# Mutating a minibinder against a Dyadobacter LuxR-type regulator

The binder covers a largely helical surface, edged by a loop near the N-terminus, on a LuxR C-terminal-related transcriptional regulator from Dyadobacter. All structures and binding outcomes here are computed predictions, not measurements.

Target sequence: MHLTKFPSFHSNAVIDGFSCLKPREWKILVLIVNDFTNSEIMNALNLKRRTILNLRNSIGDKLGLKDEHTLAIFASANRDVILFRYNLYRAKSGNQAIVLP

Starting binder, 74 residues in four helices: SAFFRAFANSPRFREFFRAANEMVERLLSQGMSPEEFEREVRRNFEELARQYFGEDYGDLLPEVLELFEDMMDN

Predicted complex (target, then binder):
């Protein structure tokens, strides 16, 4: 990757997508960034597997990512930027940090 | 988005945003008003970015600050 060019979050899908994430979707994204498996996310949020899969699809759609594998790769590759954006979201929304199980 | 490529592939950007997260988490722990938090995060982010992307990194500083403003505006 060329150091004088950022990987861009400027696409409408990515920039608007973070602004469109609902509180549960942010919680799931943060857990994915912290390497939680679907089973661990189910237990942490007390949600059924189908609900987790639907929410992951919704996150991917909002971020312009076409499938679940791409979301996991995106989250792993951009961990610190995503967490920075999450912390800005927390400040604006008044939410506390996610409580890990 | 066609742009899911990673900042994590650039060690300098990874180190920078790791430091930026430590900074923001510190500010969040202080219980600031939203207005005070915005002023402090803007000041601290710019200071940190100048530290990481000063003269040795050419045009990267303006690009990092632009990314930050986009995140603050959305």
């Amino acid at each position: 990757m060329h150091l004088t060019k950022f990987p861009s979050f400027h696409s409408n899908a990515v920039i608007d997508g973070f602004s469109c994430l609902k509180p549960r979707e942010w919680k799931i994204l943060v857990l994915i960034v912290n390497d939680f498996t679907n089973s661990e996310i189910m237990n942490a949020l007390n949600l059924k597997r189908r609900t987790i899969l639907n929410l992951r699809n919704s996150i991917g759609d909002k971020l312009g990512l076409k499938d679940e594998h791409t979301l996991a790769i995106f989250a792993s590759a951009n961990r610190d930027v995503i967490l920075f954006r999450y912390n800005l979201y927390r400040a604006k929304s008044g939410n506390q940090a996610i409580v890990l199980p | 988005s066609a742009f899911f490529r990673a900042f994590a592939n650039s060690p300098r950007f990874r180190e920078f945003f790791r430091a930026a997260n430590e900074m923001v988490e510190r500010l969040l722990s202080q219980g600031m008003s939203p207005e005070e938090f915005e002023r402090e995060v803007r000041r601290n982010f710019e200071e940190l970015a100048r530290q990481y992307f000063g003269e040795d990194y050419g045009d990267l500083l303006p690009e990092v600050l632009e990314l930050f403003e986009d995140m603050m505006d959305n």

Each trial mutates the incumbent, the best binder so far, and is compared with it. Mutations always refer to binder residues.

## Trial 1: F4L, F17R, F37Y

The prediction for F4L, F17R and F37Y is strongly unfavorable. Binder Phe4 originally contacts target Leu65 and Phe74, Phe17 covers target Asp80, Val81 and Phe84, and Phe37 meets target Leu88 and Ala91. The variant cannot be placed reliably. Adding charge and polarity at mostly nonpolar contacts is a plausible cause.

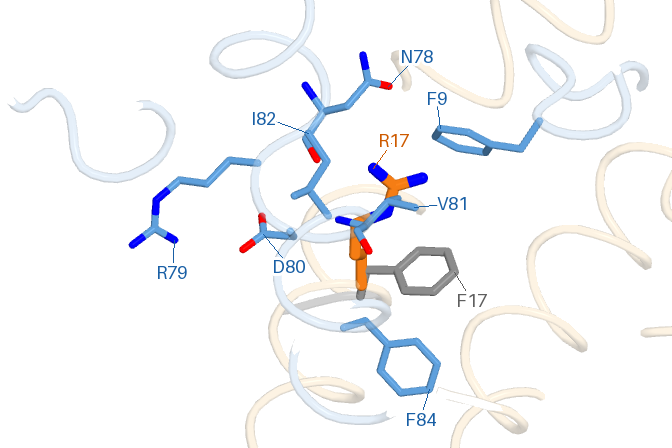
F17R, overlaid on the earlier pose near target Asp80, Val81 and Phe84, with the old side chain gray, the new one orange and target residues blue. Throughout, dashed lines are the polar contacts of just the one model drawn; the description keeps to bonds found in a majority of the models.

## Trial 2: F3L, A20Y, V41T

With F3L, A20Y and V41T, computed binding is essentially unaltered. Leu3 reaches target Pro7, Tyr20 adds target Leu88 to alanine's contact with Phe84, and Thr41 meets target Ala91. The binder repositions and loses contacts at Phe4, Phe7 and Val24, which may cancel the gains.

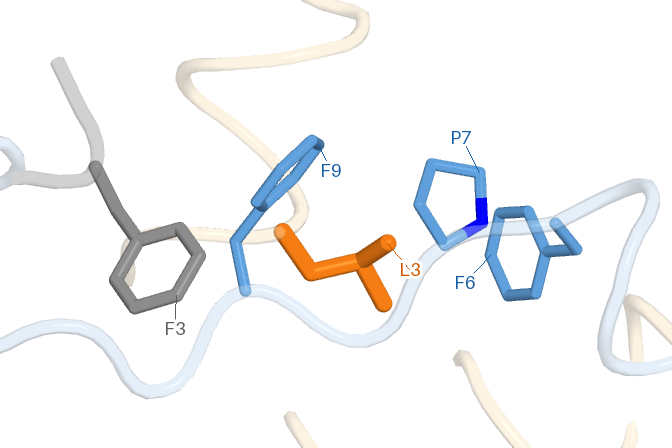
F3L near target Phe6, Pro7 and Phe9, with the old binder overlaid on the new pose.

## Trial 3: A8Y, M71D

Predicted binding after A8Y and M71D is much weaker. Position 8 only grazes target Ala77 with either side chain. Met71, in helix 4, lies against target Phe84, Arg85 and Leu88, whereas Asp71 keeps no stable contact. A short carboxylate probably cannot replace methionine's flexible, nonpolar surface.

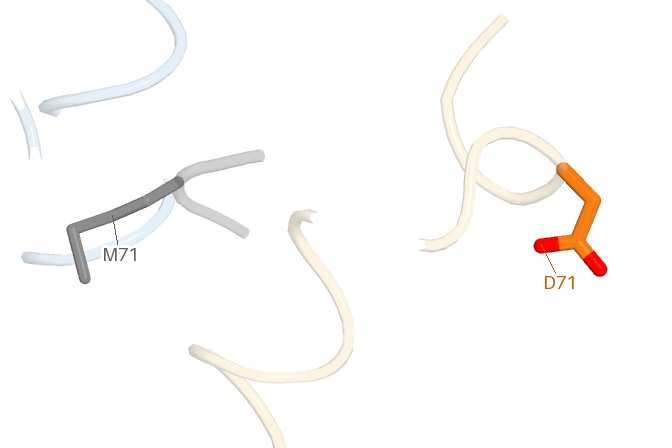
M71D, with the old binder overlaid on the new pose and no target residue close enough to draw.

## Trial 4: E63M, V64L

With E63M and V64L present, the binder's grip is expected to hold about steady. Neither helix 4 position engages the target before or after, so the added hydrophobic surface appears to go unused.

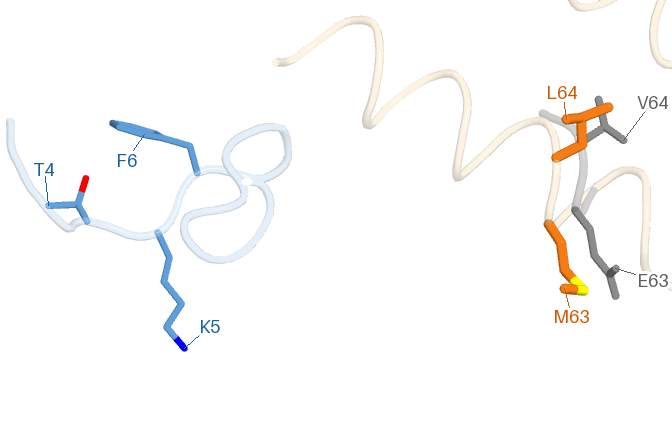
E63M and V64L with target Thr4, Lys5 and Phe6.

## Trial 5: R5Y, F7I, F45Y

R5Y, F7I and F45Y are predicted to make the binder bind no differently. Tyr5 stays peripheral, and Ile7 gives up phenylalanine's contacts with target Phe9 and Val81. In helix 3, Tyr45 preserves the contact with target Phe84, suggesting that the ring there tolerates a hydroxyl.

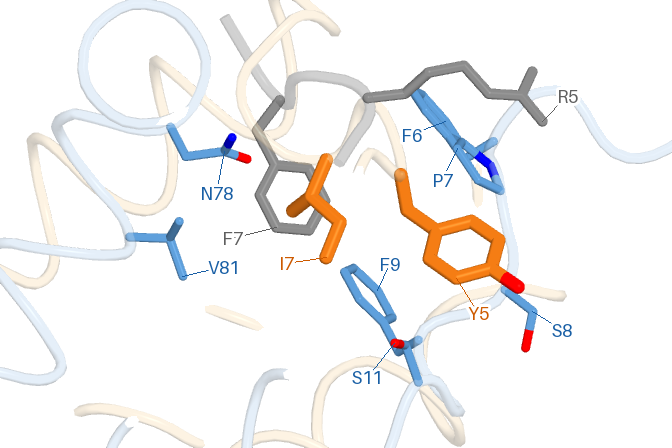
F7I and R5Y near target Pro7, Phe9, Asn78 and Val81.

## Trial 6: F4K, D70R

For the F4K, D70R variant, predicted binding shows a gain over the incumbent. Lys4 leaves target Leu65 and Phe74 and only brushes His10. Where Asp70 had no stable partner, Arg70 hydrogen-bonds to target Asn12 and rests against Ile15. Arginine's length and hydrogen-bond donors plausibly suit this mixed surface, but the binder also moves, and neither mutation is tested alone. Both are carried forward.

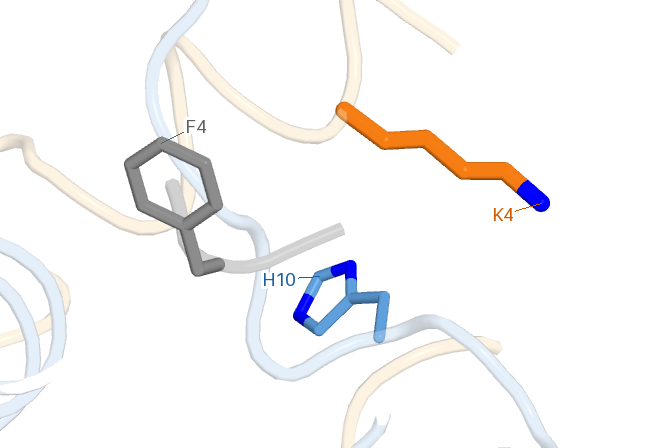
F4K near target His10, with the old binder overlaid on the new pose.

## Trial 7: F37Q, F45D

F37Q with F45D is predicted to be highly unfavorable. These helix 3 rings cover target Leu88 and Ala91 (Phe37) and target Phe84 (Phe45). Without them, no reliable complex emerges. Polar replacements probably fit this nonpolar patch poorly and may also disturb the binder's core.

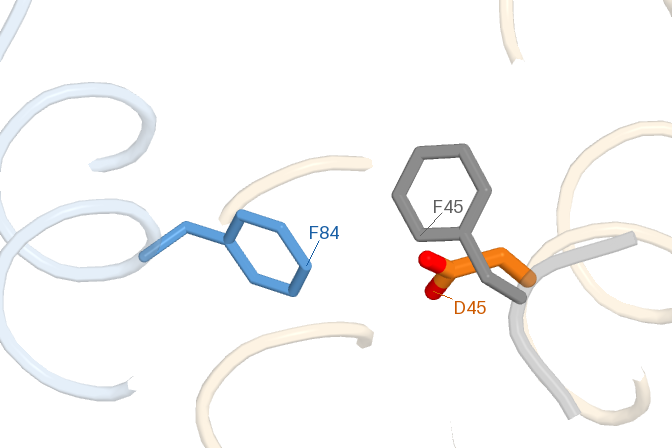
F45D near target Phe84, with the variant overlaid on the earlier pose.

## Trial 8: R70S, M72Q

Computed binding is weaker with R70S and M72Q. Ser70 loses the hydrogen bond to target Asn12 and scarcely reaches Ile15. Gln72 forms a backbone hydrogen bond to target Lys92 but lacks methionine's contact with Leu88. The result fits a useful role for Arg70, although either mutation could be responsible.

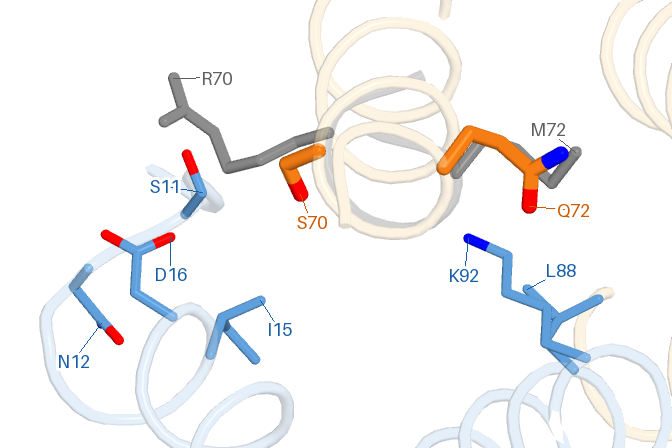
R70S and M72Q near target Asn12, Ile15, Leu88 and Lys92.

## Trial 9: R14E, F17N, F37L

After R14E, F17N and F37L, predicted binding is far weaker. Glu14 gains a salt bridge with target Lys5. However, Asn17 keeps target Asp80 while losing Val81 and Phe84, and Leu37 keeps target Ala91 while losing Leu88. The new ion pair apparently cannot offset the lost aromatic packing.

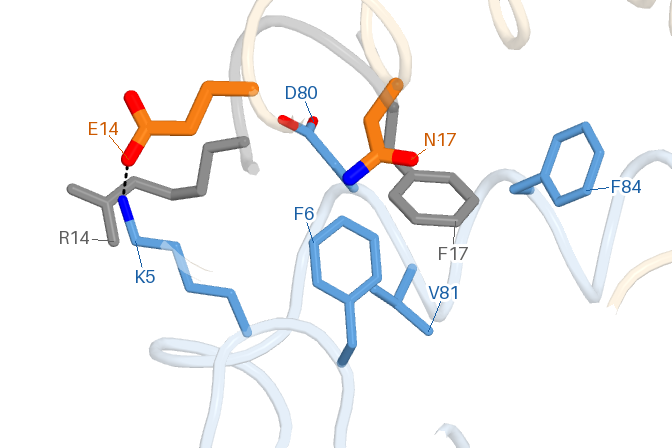
F17N and R14E near target Lys5, Asp80, Val81 and Phe84.

## Trial 10: F13V, V24S, P34L

With F13V, V24S and P34L, the binder's hold is predicted to tighten. Val13 gives up phenylalanine's contact with target Val81. In helix 2, Ser24 retains valine's contacts with target Phe84 and Asn87 and adds a hydrogen bond to Asn87. Leu34 reaches target Ala91 and Lys92, which proline did not engage.

The binder also resettles, bringing Phe7 against target Phe9 and His10. Any of these changes could contribute, and all three mutations are carried forward.

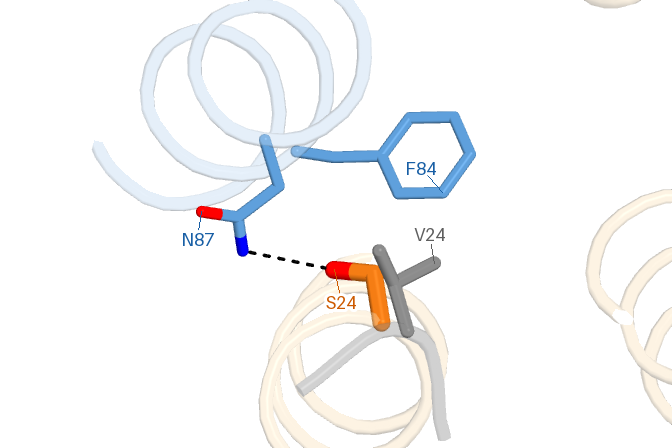
V24S beside target Phe84 and Asn87.

## Trial 11: F7T, E25P, L28V

F7T, E25P and L28V are expected to make the binder bind much worse. Thr7 nearly loses touch with target Phe9 and His10. Pro25 forfeits glutamate's hydrogen bond to target Asn87 and salt bridge with Arg90, and Val28 trades target Asn87, Arg90 and Ala91 for Ile98. Proline lacks a backbone NH, so it may also distort helix 2.

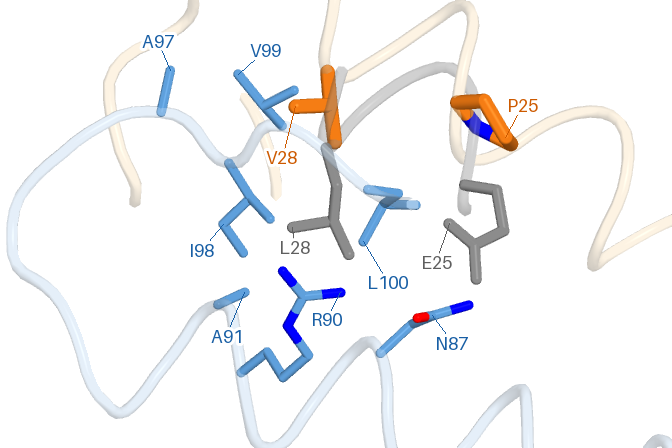
L28V and E25P near target Asn87, Arg90, Ala91, Ile98 and Leu100.

## Trial 12: E15A, N21A, E46L

The E15A, N21A, E46L variant is near parity with the incumbent in predicted binding. Positions 15 and 46 stay off the interface. Ala21 exchanges asparagine's hydrogen bonds to target Asp80 and Asn87 for nonpolar contact with Phe84. Those bonds may do little more than replace bonds to water.

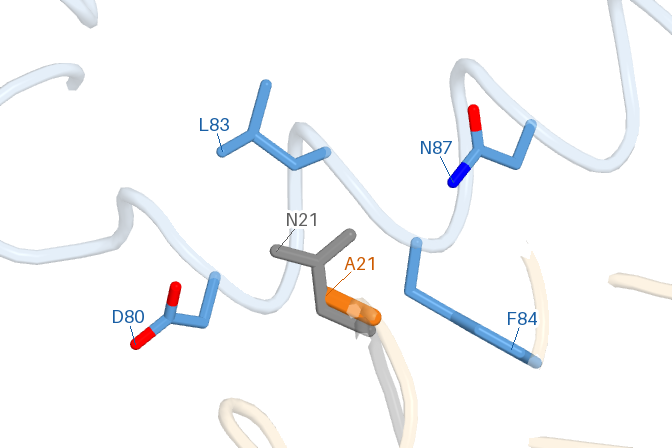
N21A among target Asp80, Leu83, Phe84 and Asn87.

## Trial 13: S24M, L67Q, M71Y

The computed effect of S24M, L67Q and M71Y is sharply unfavorable. Met24 reaches target Leu88 but loses the hydrogen bond to Asn87. Gln67 abandons target Phe9, His10 and Ile15 for Phe6, and Tyr71 gains target Leu88 and a backbone hydrogen bond to Lys92 but loses Ile15. Added bulk and the loss of leucine may together pull the binder from its seat along the N-terminal loop.

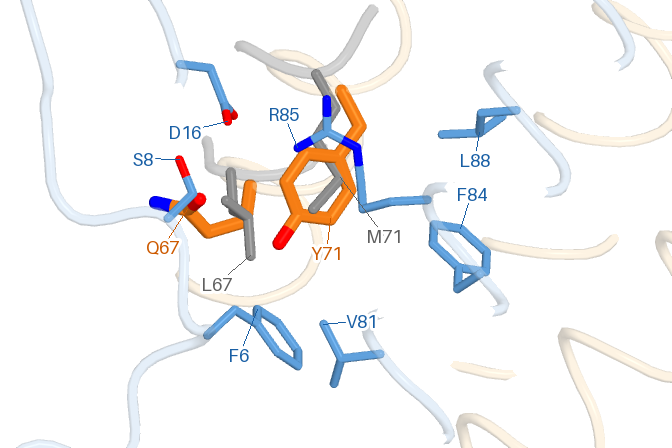
M71Y and L67Q near target Phe6, Phe84, Arg85 and Leu88.

## Trial 14: S24R, N74K

Computed binding is much weaker with S24R and N74K. In the incumbent, Ser24 sits against target Phe84 and Asn87, and the terminal Asn74 touches target Ile15 and makes a backbone hydrogen bond to Arg85. The variant has no dependable placement. Arginine may be too large for position 24, and both new positive charges could be repelled by the target's nearby arginines.

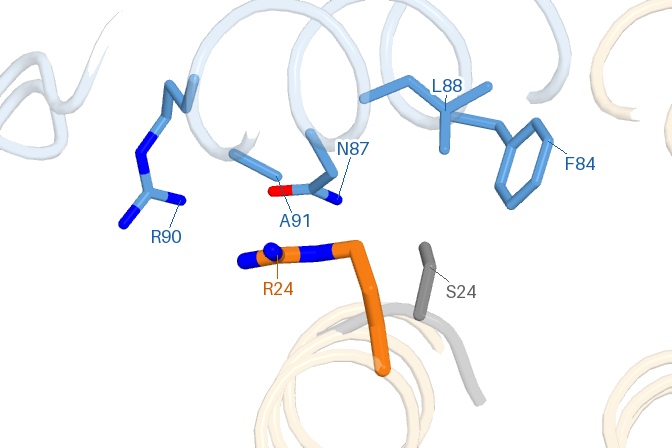
S24R near target Phe84, Asn87, Leu88 and Arg90.

## Trial 15: K4N, E25Q, L34N

Predicted binding after K4N, E25Q and L34N is about the same. Asn4 adds a hydrogen bond to target His10, and Asn34 swaps leucine's packing for a hydrogen bond to the target's Ala91 backbone. Gln25 loses the salt bridge with target Arg90 and only skims Asn87. These positions seem to accept neutral polar side chains, although gains and losses may be cancelling.

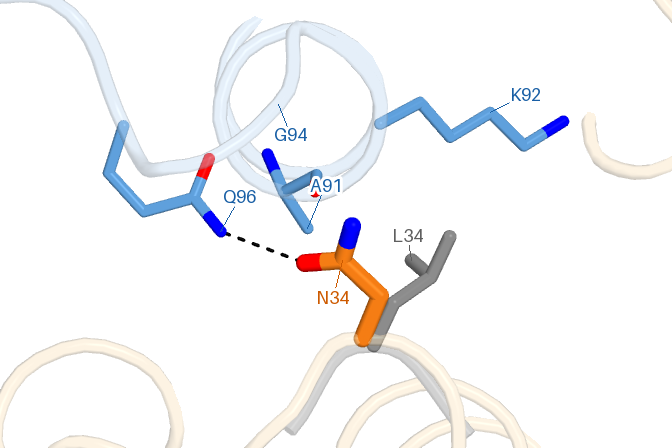
L34N beside target Ala91, Lys92, Gly94 and Gln96.

## Trial 16: E25T, V41I

With E25T and V41I, the binder's hold is expected to change little. Thr25 keeps a hydrogen bond to target Asn87 without the Arg90 salt bridge, again suggesting that the ion pair is dispensable. Ile41, though larger than valine, makes only slight contact with target Phe84 and Leu88.

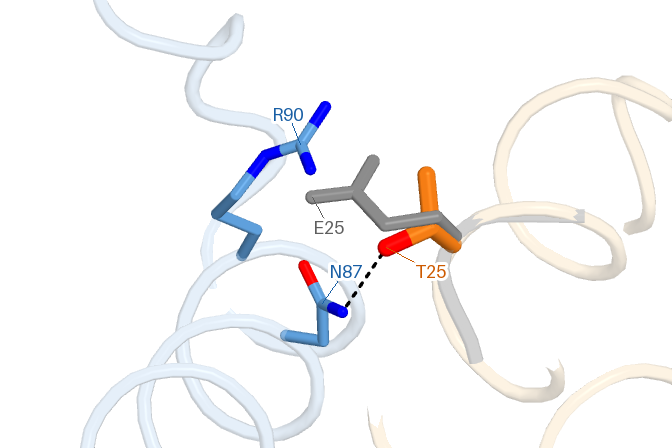
E25T near target Asn87 and Arg90.

## The resulting design

The best design comes from trial 10 and carries F4K, F13V, V24S, P34L and D70R. It is predicted to bind far better than the starting binder, with a confidently modelled interface.

Final sequence: SAFKRAFANSPRVREFFRAANEMSERLLSQGMSLEEFEREVRRNFEELARQYFGEDYGDLLPEVLELFERMMDN

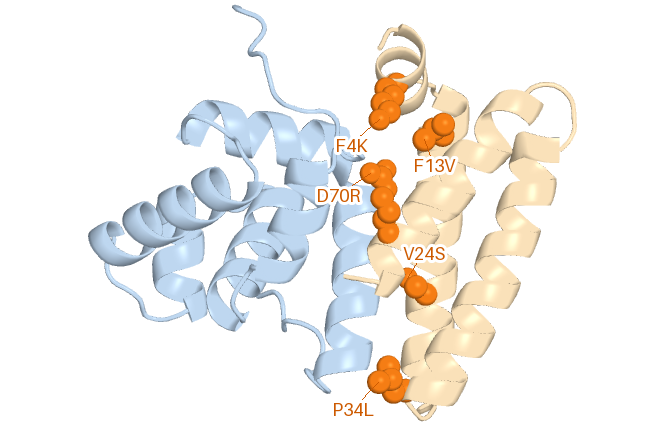
The final complex, with the target pale blue, the binder pale orange and side chains that differ from the start as orange spheres.

## What the predictions favor

The predictions favor a nonpolar cover over target Val81, Phe84 and Leu88, supplied largely by binder Phe17, Phe37, Met71, Met72 and an aromatic residue at 45. Binder Phe7 and Leu67 meet target Phe9 and His10, while Leu28 lies against target Ala91 and its neighbors. Two polar features accompany the predicted gains, though neither is isolated: a small serine at 24 bonding to target Asn87, and a long arginine at 70 reaching target Asn12.

Binder positions 4, 21, 25 and 34 appear more permissive, and extra hydrophobic bulk at 46, 63 or 64 brings no evident benefit. Judging from combined mutations, the changes to avoid are replacing Phe17, Phe37 or Met71, putting a charge at 45 or a polar residue at 67, enlarging position 24 to methionine or arginine, and placing proline within helix 2.